# A nanobody against a PadR family regulator

The nanobody described here covers a patch of a bacterial PadR family transcriptional regulator where a small β-sheet meets two helices. The sheet presents aromatic rings beside charged side chains, while the helices and adjoining loops offer small residues, acidic groups and accessible backbone.

Target sequence: MSLRSQLLKGILEGCILAIISRNAVYGYELSVKLQEYGLTVSEGSIYPILLRLQKEKLIRGEMKKSPSGPNRKYYFLTEEGAQALEDFQKNWEEIKPPVDSLLRKETDHAQERNDQVE

Starting nanobody: AVQLQASGGGFVQPGGSLRLSCAASGFTFSDYAMGWFRQAPGKEREFVSAILLRRGIAYYADSVKGRFTISRDNSKNTVYLQMNSLRAEDTATYYCAAASRIEDIWDEEPKYWGQGTQVTVSS

Folding the sequences together gives this model.
Amino acid sequence: MSLRSQLLKGILEGCILAIISRNAVYGYELSVKLQEYGLTVSEGSIYPILLRLQKEKLIRGEMKKSPSGPNRKYYFLTEEGAQALEDFQKNWEEIKPPVDSLLRKETDHAQERNDQVE
Amino acid sequence: AVQLQASGGGFVQPGGSLRLSCAASGFTFSDYAMGWFRQAPGKEREFVSAILLRRGIAYYADSVKGRFTISRDNSKNTVYLQMNSLRAEDTATYYCAAASRIEDIWDEEPKYWGQGTQVTVSS
């Protein structure tokens, strides 16, 4: 597993909850929607998260018959899933700025001060 | 006692709009989910939309997605269904419903039902 994949694994659960909070979605749509945000991940990373979220009762999958295709499972948030998303959003807002500050280059000679006033 | 009062139905031409309201009492409003169902003559009652009242997270049946918007005003204990771009197939009696969990609305088994309000879309 790459370092990018390991880093995303901690973030991806919250991103999946956020996508599901906007619309009930089919599992296959999650990779496409994540890619639209620039978060390209394999299905091998997504489906284990969906299984865990269902086991923890944060999302619920429902089978829906398609008029012309295979039956498909789509997902929506439970009450507990909506709470988990709020908790993730709060934690992200608290974690992101200090991480960004630590990861930016700083020099005594810098003409650009990307992180000094934000 | 729990009471749900639906209103706002009426006659409208295709392409028109209506806004349904459902005023609720008898429970802690923000701890519940609410939704709308409809039943056309000769058809089974079907799910239209649901909302988690605390956060406003909303879900829609595929047949109404993009045309209908469910919303709530927690200060008035009221849920709304804004119905735009109405079509003849939207003609039905619309029922509001409530449950302590959104899953029960998705399962079409909410605990509480309001009376229906008629929506008729015809030229």
């Amino acid at each position: 597993m790459s370092l990018r994949s390991q880093l995303l694994k901690g973030i991806l659960e919250g991103c999946i909850l956020a996508i599901i909070s906007r619309n009930a979605v089919y599992g296959y749509e999650l990779s496409v929607k994540l890619q639209e945000y620039g978060l390209t991940v394999s299905e091998g990373s997504i489906y284990p998260i969906l299984l865990r979220l269902q086991k923890e009762k944060l999302i619920r999958g429902e089978m829906k018959k398609s008029p012309s295709g295979p039956n498909r499972k789509y997902y929506f948030l439970t009450e507990e899933g909506a709470q988990a998303l709020e908790d993730f959003q709060k934690n992200w807002e608290e974690i992101k700025p200090p991480v960004d500050s630590l990861l930016r280059k700083e020099t005594d000679h810098a003409q650009e001060r990307n992180d000094q006033v934000e | 006692a729990v009471q749900l009062q639906a209103s706002g139905g009426g006659f409208v031409q295709p392409g028109g709009s209506l806004r349904l309201s459902c005023a609720a009492s008898g429970f802690t409003f923000s701890d519940y989910a609410m939704g709308w169902f409809r039943q056309a003559p000769g058809k089974e009652r079907e799910f239209v939309s649901a909302i988690l009242l605390r956060r406003g997270i909303a879900y829609y049946a595929d047949s109404v997605k993009g045309r209908f918007t469910i919303s709530r005003d927690n200060s008035k204990n009221t849920v709304y269904l804004q119905m735009n771009s109405l079509r003849a197939e939207d003609t039905a009696t619309y029922y509001c419903a409530a449950a302590s969990r959104i899953e029960d609305i998705w399962d079409e088994e909410p605990k509480y039902w309001g009376q229906g309000t008629q929506v008729t879309v015809s030229s």

All structures and binding outcomes here are computed predictions, and none comes from an experiment. Residues are numbered sequentially along each chain, without an antibody numbering scheme. Every mutation is in the binder, and each variant is compared with the template, the best design up to that point.

## CDR3 and the face of the sheet

The first variant is E103→Y in CDR3, where the glutamate rests against the target's R60 and F76. The mutation is predicted to be deleterious, and the starting design stays as the template. The tyrosine variant cannot be placed reliably on the target, so it has no contacts to interpret. A flexible acid may suit the neighborhood of an arginine better than a bulky ring does.

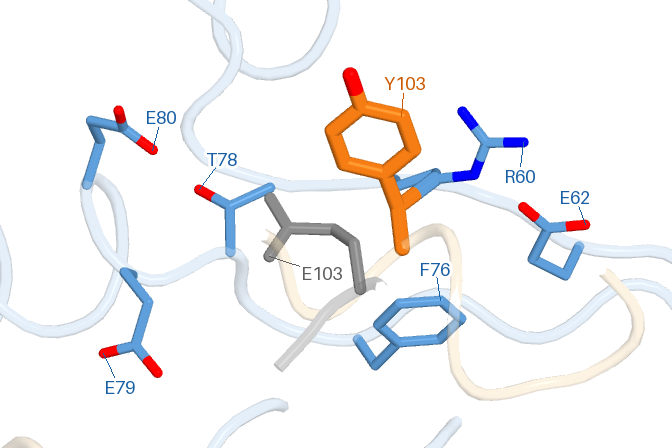
E103→Y is shown with the old side chain in gray, the new one in orange, and target residues including R60, E62 and F76 in blue. Here and below, any dashes link polar atoms that lie close in one sampled model; the text goes by what most predictions agree on, which may be fewer bonds.

E108→G removes a CDR3 side chain that has no consistent contact with the target. It is predicted to be neutral and is not carried forward. Glycine finds no lasting partner either, which suggests that this side chain matters little to the interface.

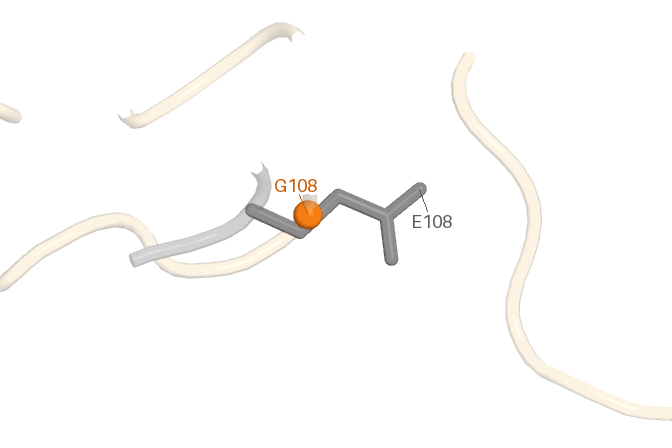
E108→G is shown with no target residue near enough to draw.

I102→V shortens a CDR3 side chain that leans on the target's F76. This mutation is predicted to be beneficial, and the variant becomes the template. Valine only grazes target residues L77, T78 and E79. These faint contacts do not explain the gain, although the change of partners suggests that the binder sits differently.

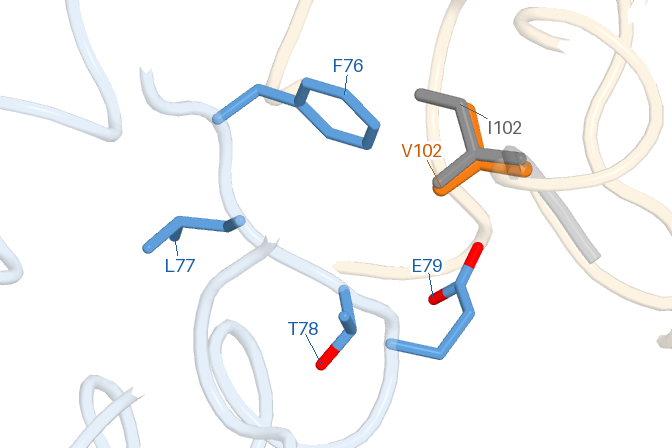
I102→V appears beside target residues F76, L77, T78 and E79.

## Along the helices

In this template, R55 of CDR2 hydrogen-bonds to Q89 on a target helix. R55→Q is predicted to be strongly deleterious, so the arginine stays. No dependable arrangement of the complex emerges. Glutamine can still form hydrogen bonds, so the loss may reflect its shorter reach or its lack of positive charge beside an acidic helix.

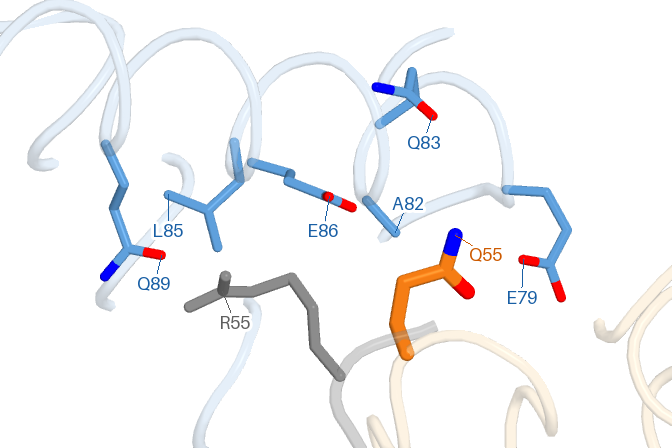
R55→Q is laid onto the template's pose, near target residues including Q83, E86 and Q89.

E103→L replaces a glutamate that now lies against the target's T78, close to the like charge of its E80. The prediction is strongly deleterious, and the template is unchanged. The leucine variant's position on the target is uncertain. Removing a repulsion might have been expected to help, so the old contacts do not account for this result. As with tyrosine, a more hydrophobic side chain seems a poor fit here.

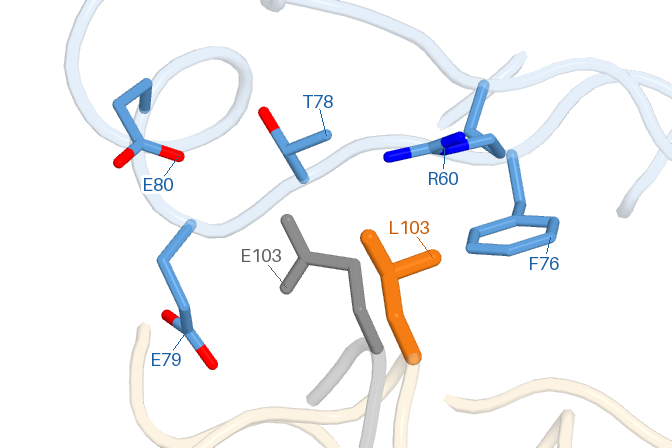
E103→L is shown with target residues R60, F76, T78, E79 and E80.

The next variant combines I57→V in CDR2 with V102→I, which restores the starting residue. Beforehand, I57 touches the target's S21 and A82, while V102 brushes its L77, T78 and E79. The pair is predicted to be beneficial and is carried forward.

V57 sits against target residues S21 and L77, and I102 returns to the target's F76. The binder's W106 gains contact with target K64, including a backbone hydrogen bond, while E103 comes near the like charge of target E62. This design differs from the start only by I57→V and outranks a variant that already beat the start, so valine appears preferable at 57. Its smaller size may let CDR2 settle more comfortably against the helices.

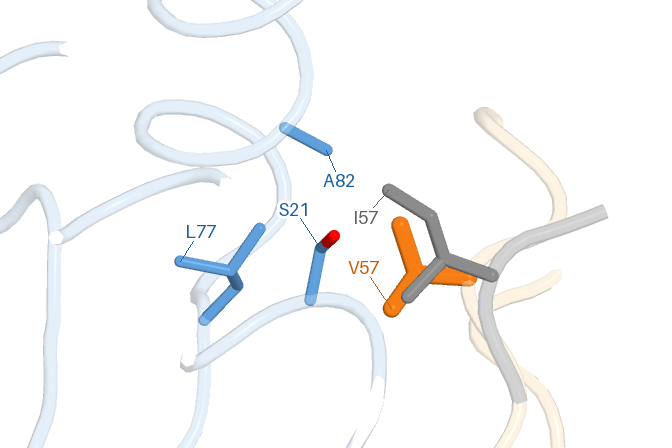
I57→V is shown among target residues S21, L77 and A82.

## The CDR2 turn

G56→D adds an acidic side chain at a position with no persistent target contact. It is predicted to be strongly deleterious, and glycine is retained. The variant has no well-defined placement, and lost contacts cannot explain why. The turn may need a backbone shape that glycine adopts easily, or aspartate may be unwelcome near the target's acidic helix.

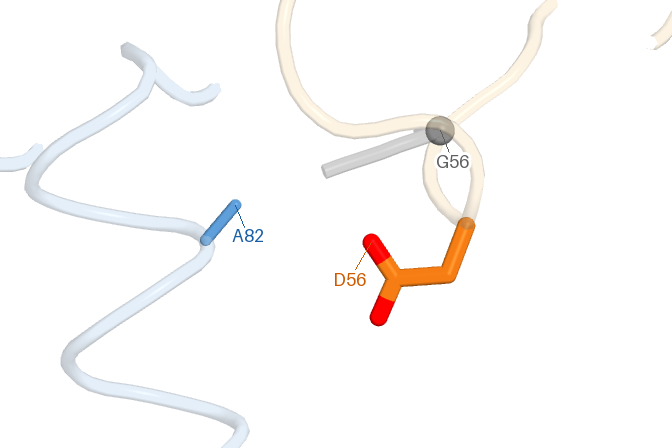
G56→D is overlaid on the template's pose beside target residue A82.

L52→N and R55→N are made together. L52 lies against the target's T78 and E79. R55 now runs along target A82 and Q83, with a hydrogen bond to Q83, a backbone hydrogen bond to E79 and a salt bridge to E86 on the same helix. The combination is predicted to be strongly deleterious and is dropped. The complex is too uncertain to interpret. Asparagine supplies neither leucine's nonpolar surface nor arginine's long, charged reach, but this variant cannot separate the two effects.

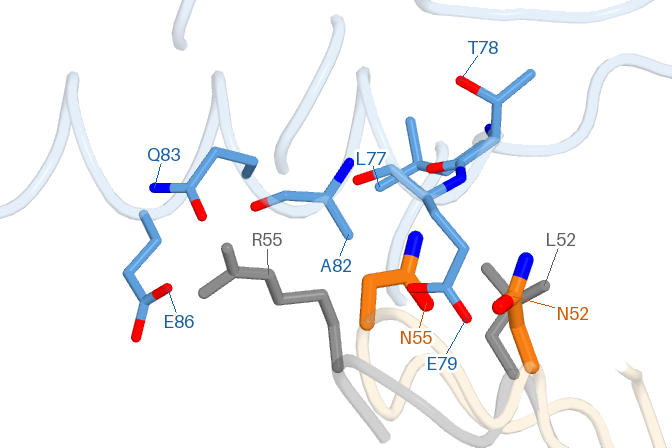
L52→N and R55→N are laid onto the template's pose, with target residues including T78, E79, Q83 and E86.

L52→G, on its own, removes the side chain that covers the target's T78 and E79. This too is predicted to be strongly deleterious, leaving the template as it is. The binder finds no reliable position even with R55 present. Leucine probably provides useful packing, and glycine may also loosen the loop.

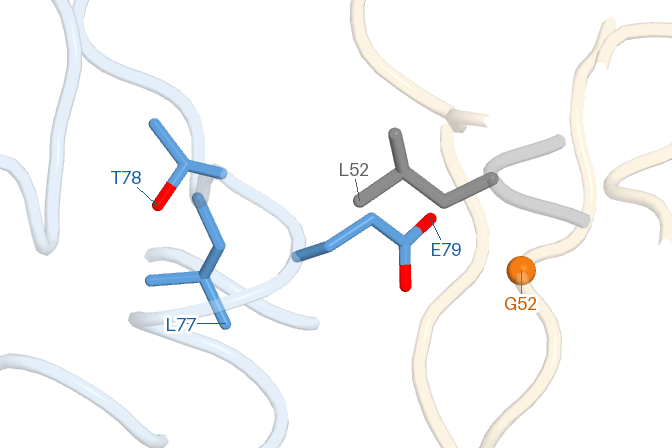
L52→G is shown against target residues L77, T78 and E79.

L52→H puts a polar ring in place of the same leucine, next to target T78 and E79. Histidine is predicted to be strongly deleterious, and leucine stays. Again there is no trustworthy bound structure. Together with the glycine result, this suggests that bulk alone is insufficient and that the position favors leucine's shape and nonpolar character.

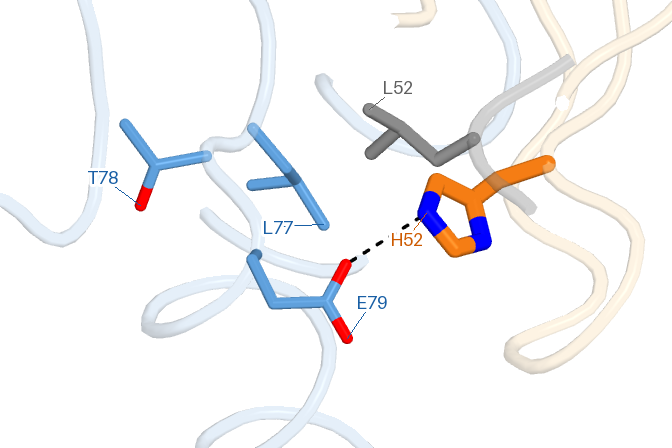
L52→H is shown next to target residues L77, T78 and E79.

## The sheet's charged edge and aromatic patch

D107→N exchanges a CDR3 acid for an amide of nearly the same size. In the template, the aspartate lies close to the target's E62, which is also negative. The mutation is predicted to be strongly beneficial, and this variant becomes the template.

N107 rests against target E62 and hydrogen-bonds to it. The likely reason for the gain is that a repelling carboxylate has become a hydrogen-bond donor with little change in shape. The loop also adjusts: the binder's D104 replaces E103 as the acid in unfavorable proximity to E62, and W106 loses its backbone hydrogen bond to target K64.

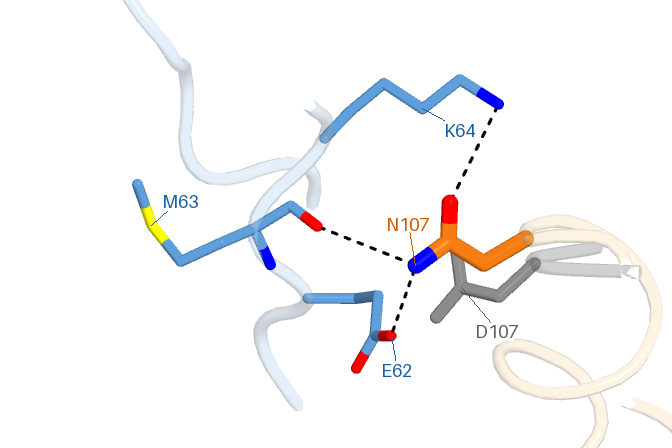
D107→N appears with target residues E62, M63 and K64.

Y59→N alters a CDR2 tyrosine that hydrogen-bonds to the backbone of target I20 and L77 and nestles against target N23, A24 and F76. The prediction is strongly deleterious, so tyrosine is kept. Asparagine only skims N23, A24 and F76. The binder's Y60 gains a backbone hydrogen bond to N23, but its framework residue K65 loses a hydrogen bond there, and W106 loses contact with A24. Asparagine is probably too short to fill the space and reach the target backbone as tyrosine does.

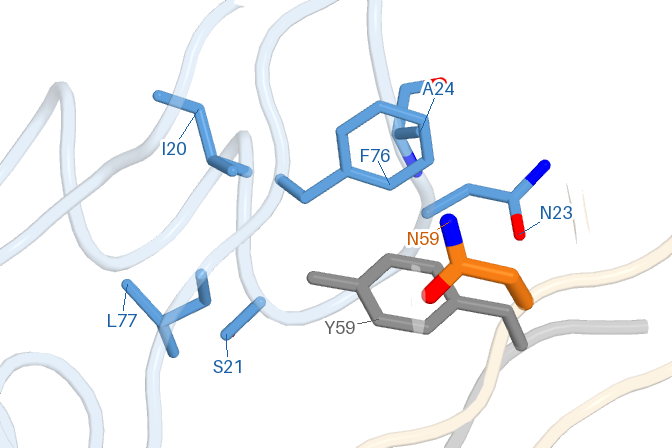
Y59→N is shown among target residues including I20, N23, A24, F76 and L77.

E103→F replaces a glutamate that now touches the target's R60, E62 and F76 and forms a salt bridge with R60. It is predicted to be strongly deleterious and is not adopted. Phenylalanine keeps contact with E62 and F76 but leaves R60. The binder's R101 also comes away from R60, and N107 loses its hydrogen bond to E62. In this template the salt bridge may help hold CDR3 in place. More generally, the tyrosine, leucine and phenylalanine results all suggest a preference for a flexible, polar side chain.

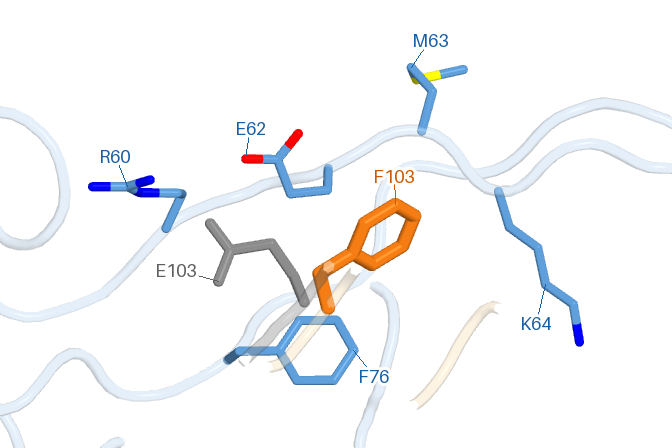
E103→F is shown with target residues R60, E62, M63, K64 and F76.

Y59→I and E103→H change both loops at once, replacing the tyrosine that reaches the target backbone at I20 and L77 and the glutamate paired with target R60. Together they are predicted to be strongly deleterious, and neither is kept. The variant cannot be positioned with confidence. Isoleucine has no hydroxyl and histidine no negative charge, so either or both could be responsible.

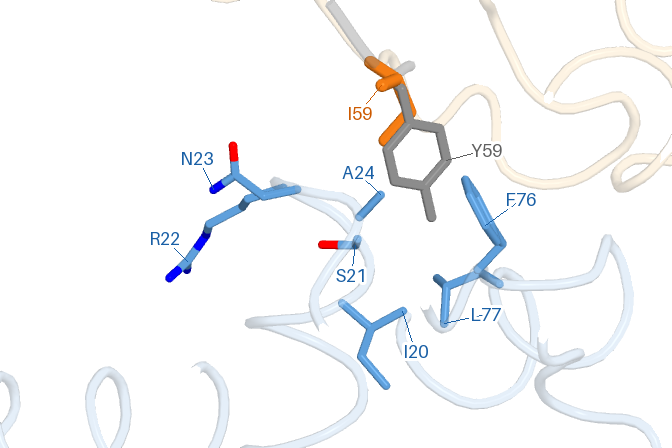
Y59→I is overlaid on the template's pose, with target residues including I20, N23, A24, F76 and L77.

V57→T is paired with Y59→I in the next variant. V57 contacts the target's S21 and L77, beside the tyrosine's site on target N23, A24 and F76. This pair is predicted to be strongly deleterious, and the template stands. No convincing bound arrangement results. Losing tyrosine is a plausible cause, given Y59→N, but threonine also adds polarity to a packed position, and neither mutation is tested alone.

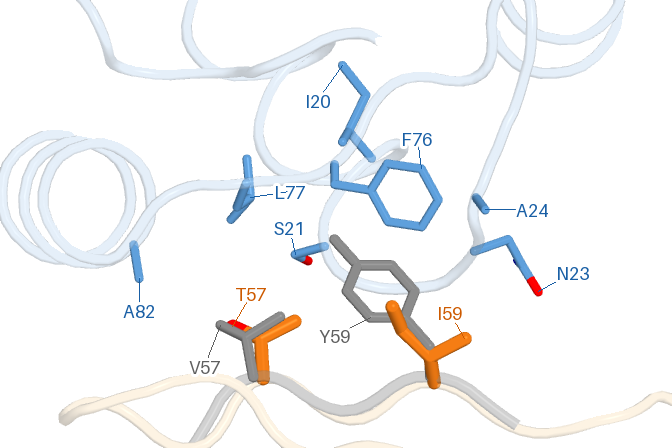
V57→T and Y59→I are laid onto the template's pose, near target residues including I20, S21, F76 and L77.

D104→P removes the CDR3 aspartate that sits near the negative charge of target E62. Proline is predicted to be strongly deleterious, so aspartate remains. The new residue makes no sustained target contact, and N107 no longer packs against E62. Proline restricts the backbone and lacks an amide hydrogen, so it may distort the loop enough to outweigh any relief of repulsion.

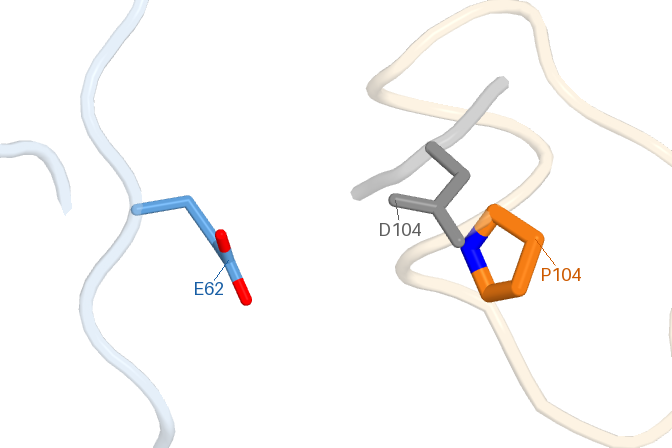
D104→P is shown beside target residue E62.

## The whole interface

The best design overall is the D107→N variant, which also carries I57→V. It is predicted to be far better than the start, and its interface is modelled with confidence.

Final nanobody: AVQLQASGGGFVQPGGSLRLSCAASGFTFSDYAMGWFRQAPGKEREFVSAILLRRGVAYYADSVKGRFTISRDNSKNTVYLQMNSLRAEDTATYYCAAASRIEDIWNEEPKYWGQGTQVTVSS

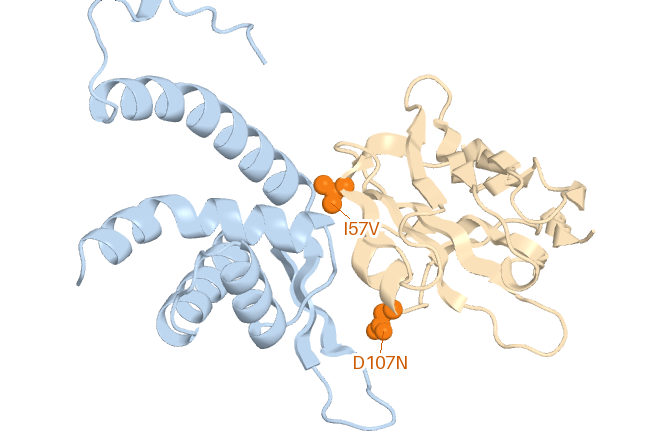
The final complex is shown with the target in pale blue, the binder in pale orange, and the side chains from I57→V and D107→N as orange spheres.

In CDR2, the predictions favor leucine at 52 against target T78 and E79, a long, positive arginine at 55 along the acidic helix, glycine at 56 and a compact valine at 57. At 59 they favor tyrosine, whose ring packs while its hydroxyl can reach the target backbone.

In CDR3, I102 and W106 cover the aromatic patch around target F76, although tryptophan is never varied and the evidence at 102 is mixed. The sheet's charged edge is best matched by glutamate at 103 facing target R60 and a neutral hydrogen-bond donor at 107 facing target E62. Position 108 appears tolerant of losing its side chain. The predictions argue against acids at 56 or 107, aromatic or hydrophobic residues at 103, proline at 104, shorter side chains at 55 or 59, and glycine or a polar ring at 52.